The target is a C2 domain-containing protein from Bilateria.

Target sequence: MGDICFSLRYVPTTGKLTVNILEAKNLKKMDVGGLSDPYVKLSLMLGGKRIKKKKTTIKKCTLNPYYNESFAFEIPFEHIQKVTLIVTVVDYDRIGTSEAIGRVVLGCSAQGAGLRHWSDMLANPRRPIAQWHTLQEMPEKG

Starting nanobody, numbered sequentially along the chain: QVQLVESGGGLVQAGGSLRLSCAASGSLARFNFVGWYRQAPGKQRELVAAIILQVATDYADSVKGRFTLSRDNAKNTVYLQMNSLKPEDTAVYYCNVQNSLSYWGQGTQVTVSS

Predicted structure:
């Protein structure tokens, strides 16, 4: 599926979560041309609903996009243990339907690297913590 | 369930000091977050200082270097030492602990006169 690198920083006293989407690599080819136009979608979930969405720019014709784009969310500390952050790499398709390549799920209810990265962020207030993640398959749309 | 009782508030002159205490009816070690909020009249409640995941301590920028958060797990008590107090520190201070649920004390008034 590919890998993505991003940093997380949380300031508990202001509720500012900063996500810096750095880069992705070895993205899965989604069509016959062997090239993708990837962008990254950030979805902040609370109580099963998406409460905020942010997107990077689109990088044309690459399976190894470089972004270095930062996004801020306001999440009071009483909610930080309940939110889920979903980072999705999407192949933009000007003609047809854009398709998700894969995703990473972060939060206190996540598992594996997603839980570890979120926990490291919380244990290191105000410090950006960067980590590589392997993209996971999208769940079936219910 | 846990009960929290704050004490140590009061009236103090600017530049003075106060020490707030929060006694818990149960073990503080069970909570991911232990700390203090404050609420001044007409303002939203704000986080002042916290121990996070039992390992990290963080402070609001407005109190760094002046306030010190500490705890005594044997006594199930958290303390906020407030030095160099300013009139803008005037607020009701609330002790708070969190795991899957959030628990609050009744608050203690701190008034700093100029």
């Amino acid at each position: 599926m590919g890998d993505i690198c991003f940093s997380l920083r949380y300031v508990p006293t202001t509720g500012k979560l900063t996500v810096n989407i750095l880069e992705a690599k070895n993205l899965k080819k989604m069509d016959v041309g062997g090239l993708s136009d990837p962008y990254v979608k950030l979805s902040l979930m609370l109580g099963g609903k998406r409460i905020k969405k942010k997107k990077t720019t689109i990088k044309k014709c690459t399976l190894n996009p470089y972004y270095n784009e930062s996004f801020a969310f306001e999440i009071p500390f009483e909610h930080i243990q309940k939110v889920t952050l979903i980072v999705t790499v999407v192949d933009y398709d000007r003609i047809g339907t854009s398709e998700a390549i894969g995703r990473v799920v972060l939060g206190c209810s996540a598992q594996g690297a997603g839980l570890r990265h979120w926990s490291d962020m919380l244990a290191n207030p105000r410090r950006p913590i960067a980590q590589w993640h392997t993209l996971q398959e999208m769940p079936e749309k219910g | 369930q846990v009960q929290l009782v704050e004490s140590g508030g009061g009236l103090v002159q600017a530049g003075g000091s106060l020490r707030l205490s929060c006694a818990a009816s149960g073990s503080l070690a069970r909570f991911n977050f232990v700390g203090w909020y404050r609420q001044a009249p007409g303002k939203q409640r704000e986080l002042v200082a916290a121990i996070i995941l039992q390992v990290a301590t963080d402070y609001a920028d407005s109190v760094k270097g002046r306030f010190t958060l500490s705890r005594d797990n044997a006594k199930n008590t958290v303390y906020l030492q407030m030095n160099s107090l300013k009139p803008e520190d005037t607020a009701v201070y609330y002790c708070n602990v969190q795991n899957s649920l959030s628990y609050w004390g009744q608050g203690t008034q701190v008034t700093v006169s100029s």

All structures and effects on binding described here were computed, and none was measured in a laboratory.

The first trial combined F33V in the binder's CDR1 with I52L, A56S and Y59I in CDR2. F33 lay against target F77, I52 against target P12, F77 and L122, and A56 against target A123 and P125, while Y59 made a backbone hydrogen bond to target R126. Together, the mutations gave looser predicted binding. The variant could not be placed reliably, so no single mutation could be blamed, and the starting design remained the current lead.

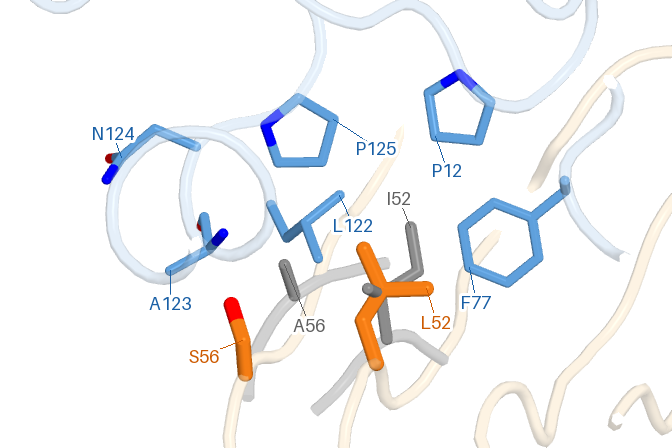
Binder mutations I52L and A56S near target P12, F77, L122, A123 and P125, with old side chains gray, new ones orange and target residues blue. Throughout, dashed lines are the polar contacts of just the one model drawn; the description keeps to bonds found in a majority of the models.

Trial 2 made F33L alone, changing the ring that met target F77. The variant's affinity was estimated to be close to that of the current lead, which stayed. The leucine touched target F77 and Q81, suggesting that a sizeable aliphatic side chain could stand in for the ring.

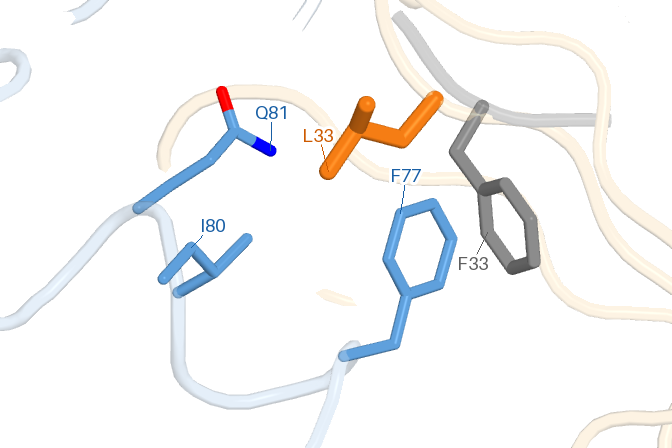
Binder F33L with target F77, I80 and Q81.

Trial 3 paired V34M in CDR1 with Q54L in CDR2, where neither original residue consistently touched the target. After these mutations, the binder was predicted to hold on more loosely than the current lead, and both were dropped. With no dependable model of the complex, the cause stayed unclear.

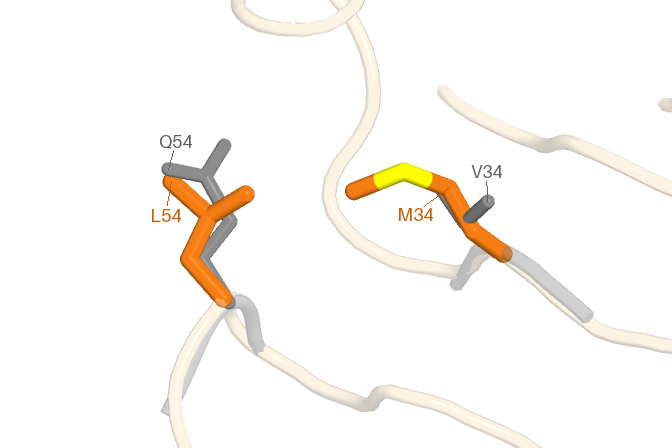
Binder V34M and Q54L, overlaid on the earlier design's pose, with no target residue close enough to draw.

Trial 4 returned to that valine with V34F alone. Introducing it gave tighter predicted binding, and the variant became the current lead. The new ring only grazed target F77, too little to explain the gain. It may instead have supported the neighboring binder residues that form the binding surface.

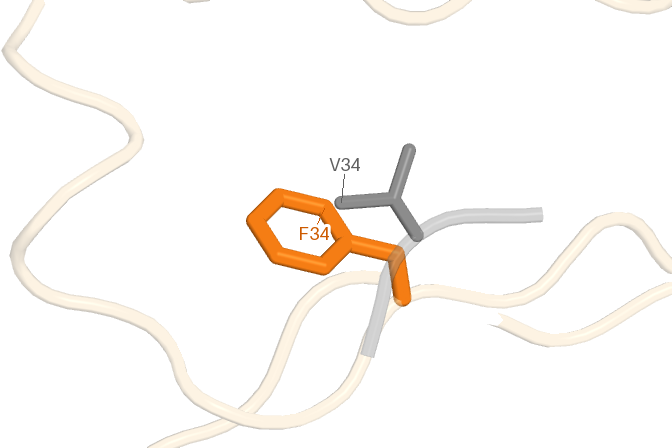
Binder V34F, with no target residue close enough to draw.

Trial 5 made A56Y, enlarging the CDR2 alanine that rested on target A123 and P125. The estimated affinity fell far below that of the current lead, and the alanine was kept. No reliable binding position emerged. Probably the binder approached the target too closely here to accommodate a tyrosine ring.

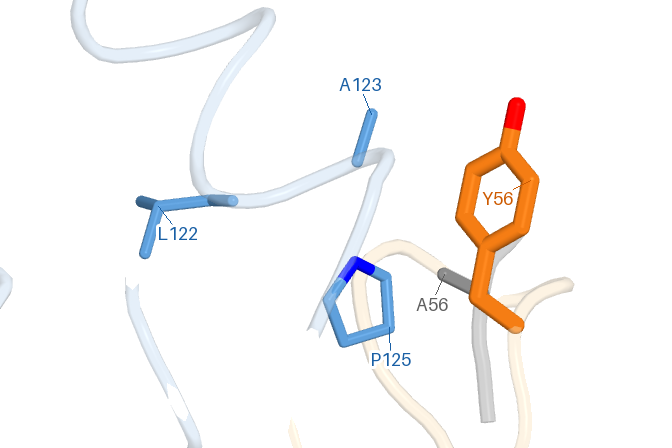
Binder A56Y with target L122, A123 and P125.

Trial 6 combined R30G in CDR1 with S102E in CDR3, at two positions without lasting target contacts. The binder was then predicted to hold on more tightly, and both mutations entered the current lead. G30 still made no regular contact, but E102 formed a salt bridge with target K82. That charge pairing was a plausible source of the gain, although this trial could not separate it from the removal of the arginine.

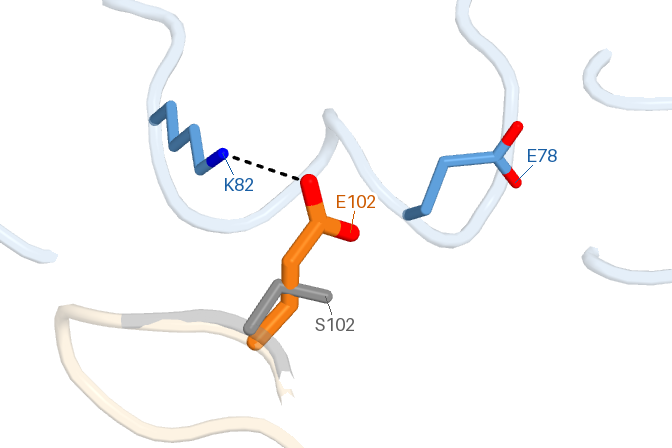
Binder S102E with target E78 and K82.

Trial 7 tested I52L by itself, at the isoleucine nestled among target P12, F77 and L122. Predicted binding tightened, and the mutation was carried forward. Leucine touched the same residues, so any advantage probably lay in how its differently branched shape fitted this hydrophobic patch. The same mutation had been part of the weaker variant in trial 1, a reminder that a group's result need not apply to each member.

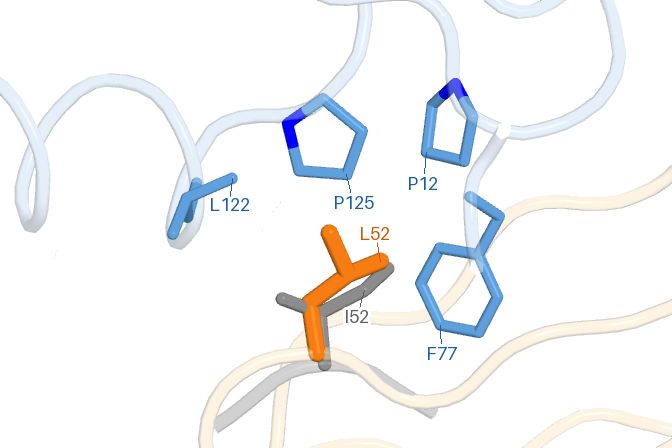
Binder I52L with target P12, F77, L122 and P125.

Trial 8 made F33Q, at a ring that by now lay against target F77, Q81 and L122. The variant's affinity was estimated to be far lower than that of the current lead, and F33 stayed. The glutamine still touched target F77 and Q81 and hydrogen bonded to both, to F77 through its backbone, but no longer reached L122. Nearby, binder Q98 and N99 lost hydrogen bonds to target Q81, while binder N32 gained one to Q81 and Q98 gained one to the backbone of target E78. Given that leucine had been tolerated, the position appeared to need hydrophobic bulk, for which hydrogen bonds were a poor substitute.

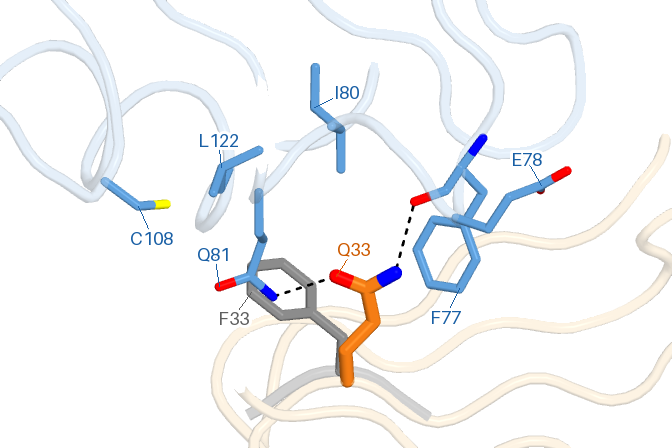
Binder F33Q with target F77, E78, I80, Q81, C108 and L122.

Trial 9 made L28I, at a CDR1 residue with no regular target partner. Afterward the binder was predicted to hold on about as tightly as the current lead, which was retained. The isoleucine also stayed off the target, as fitted a conservative swap outside the interface. Binder F33 picked up a contact with target I80, to no evident benefit.

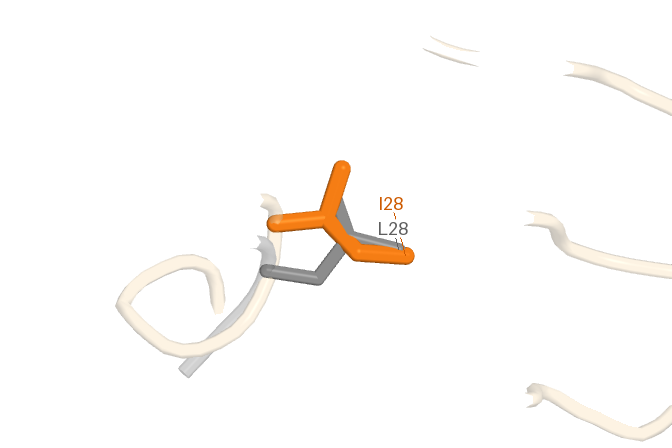
Binder L28I, with no target residue close enough to draw.

Trial 10 made E102A, replacing the CDR3 glutamate paired with target K82. This gave looser predicted binding, so the glutamate was kept. The alanine had no lasting contact with the target. Because this mutation stood alone, it supported the inference that the salt bridge had contributed to the gain in trial 6.

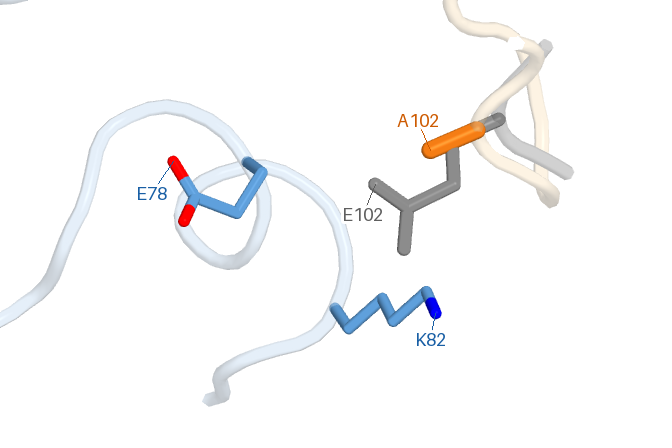
Binder E102A with target E78 and K82.

Trial 11 made L53F, at the CDR2 leucine lying along target helix residues S119, L122 and A123. The estimated affinity was close to that of the current lead, and the leucine stayed. Phenylalanine covered the same residues, while binder F33 reached target I80 and binder D58 gained contact with target T13, including a hydrogen bond to its backbone. The helix surface seemed to accept either hydrophobic side chain without rewarding the larger one.

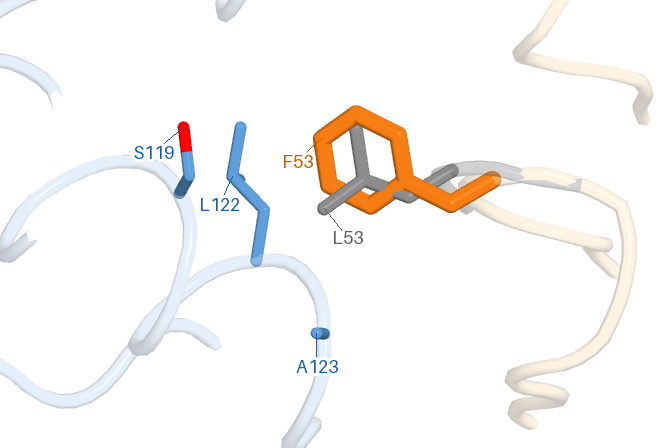
Binder L53F with target S119, L122 and A123.

Trial 12 combined F34A, L53R, A56G and N99D. F34 had skimmed target F77, L53 had covered target S119, L122 and A123, A56 had met target A123 and P125, and N99 in CDR3 had made a backbone hydrogen bond to target Q81. With these mutations, the binder was predicted to hold on far more loosely, and none was kept.

A34 still brushed target F77. R53 hydrogen bonded to target S119 and touched L122 but lost A123, while G56 and D99 kept only faint contact with their former partners. Target T13 gained contact with binder D58, including a hydrogen bond through the T13 backbone, and lost binder A60. Thinner hydrophobic packing was a likely cause, though the loss could not be assigned to one mutation.

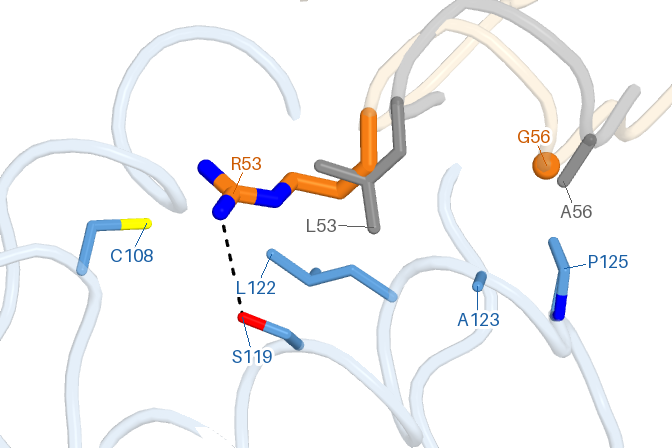
Binder L53R and A56G with target C108, S119, L122, A123 and P125.

Trial 13 combined L52V, Q54L and V55D in CDR2 with L101G in CDR3. Of the old residues, only L52 consistently touched the target, at P12, F77 and L122. The set gave tighter predicted binding and became the current lead.

V52 kept target F77 and L122 but gave up P12, L54 reached target A123, and D55 and G101 made no regular contact. Binder F33 gained target I80, binder D58 gained contact with target T13 and a hydrogen bond to its backbone, and binder N99 lost its bond to target Q81. The added hydrophobic contact from L54 may have helped, but no mutation was isolated, and Q54L had also appeared in the weaker pair of trial 3.

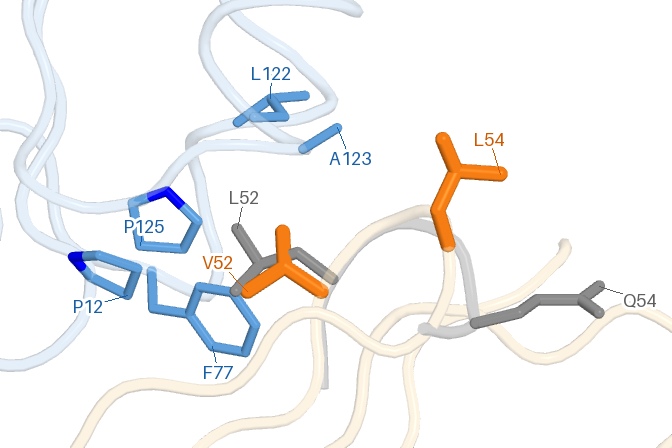
Binder L52V and Q54L with target P12, F77, L122, A123 and P125.

Trial 14 paired F34M with L53G, changing the ring at the edge of target F77 and the leucine over target S119, L122 and A123. The variant's affinity was estimated to be far lower than that of the current lead, and it was set aside. Its position on the target was uncertain. Glycine left no side chain to cover the helix, but methionine at binder position 34 had now featured in two weaker variants, so either mutation could have been responsible.

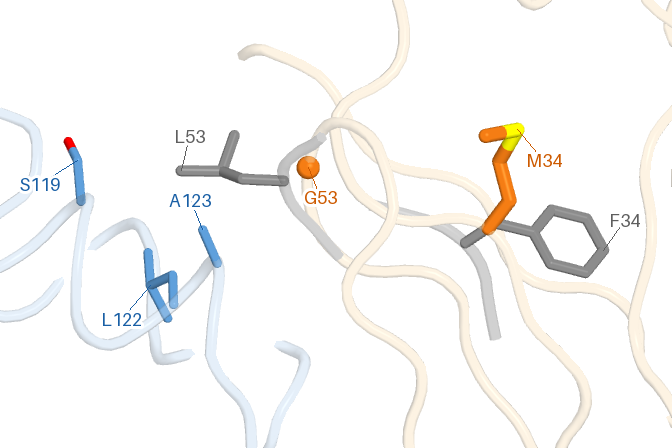
Binder L53G and F34M, overlaid on the earlier design's pose, with target S119, L122 and A123.

Trial 15 paired A50F with L53I in CDR2. A50 touched target F77, and L53 lay along the same target helix as before. After these mutations, the binder was predicted to hold on far more loosely, and the current lead stood. Again no trustworthy complex emerged. A ring in place of the small alanine may have crowded target F77, though a poor fit of the β-branched isoleucine could not be excluded.

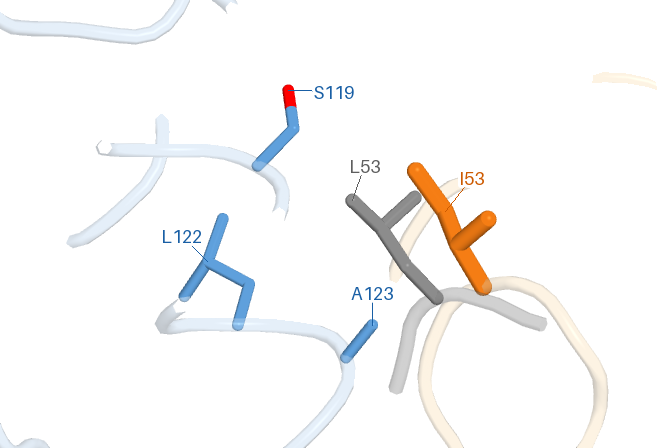
Binder L53I, overlaid on the earlier design's pose, with target S119, L122 and A123.

Trial 16 made F34A alone, at the ring that made only glancing contact with target F77. Predicted binding was far looser, and the phenylalanine was kept. The alanine still brushed F77, but binder F33 lost target I80 and binder A56 lost target A123. These changes in both CDR1 and CDR2 suggested that F34 braced the binding surface. Its removal might also have explained much of the loss in trial 12.

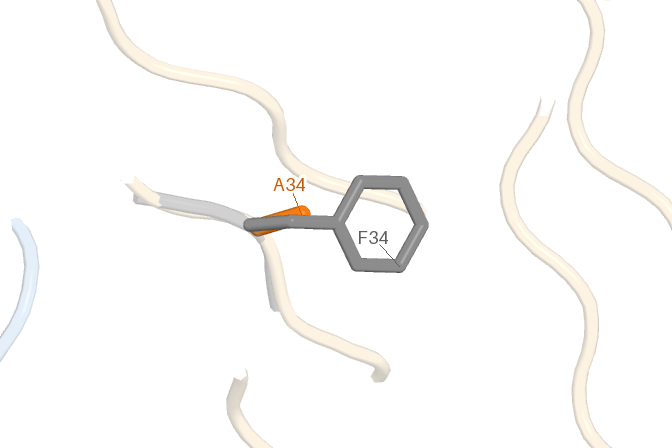
Binder F34A, with no target residue close enough to draw.

The best design overall came from trial 13. It differed from the start by R30G, V34F, I52V, Q54L, V55D, L101G and S102E, was predicted to bind far more tightly, and had a confidently modelled interface.

Final sequence: QVQLVESGGGLVQAGGSLRLSCAASGSLAGFNFFGWYRQAPGKQRELVAAIVLLDATDYADSVKGRFTLSRDNAKNTVYLQMNSLKPEDTAVYYCNVQNSGEYWGQGTQVTVSS

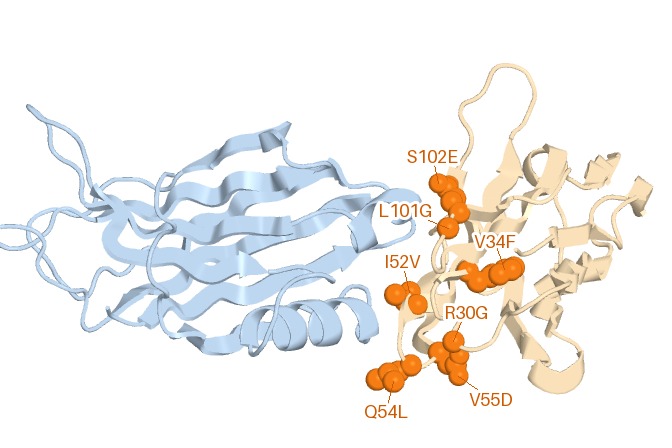
The whole final complex, with the target pale blue, the binder pale orange and the side chains that differ from the start shown as orange spheres.

Overall, the predictions favored hydrophobic cover for target F77, L122 and A123. That meant phenylalanine or leucine at binder positions 33 and 53, and an aliphatic residue at 52, where leucine improved on isoleucine and valine served in the best combination. Binder L47, A50, L54 and A56 completed this surface, with the small A56 lying against target A123 and P125. Phenylalanine was strongly favored at binder position 34 despite its minimal direct contact.

Around that core, the predictions favored an acidic residue at binder position 102 to pair with target K82, although this salt bridge was not among the contacts seen in the final model. Binder D58 and D61 paired with target R126, and D58, Y59 and Y37 hydrogen bonded to target T13, R126 and E78 respectively, but none of these was tested alone.

The clearest things to avoid were a polar residue such as glutamine at binder position 33, a small one such as alanine at 34, and a bulky ring at 56. Phenylalanine at 50, methionine at 34, and glycine, arginine or isoleucine at 53 were also suspect, but their predicted losses came only in combination with other mutations.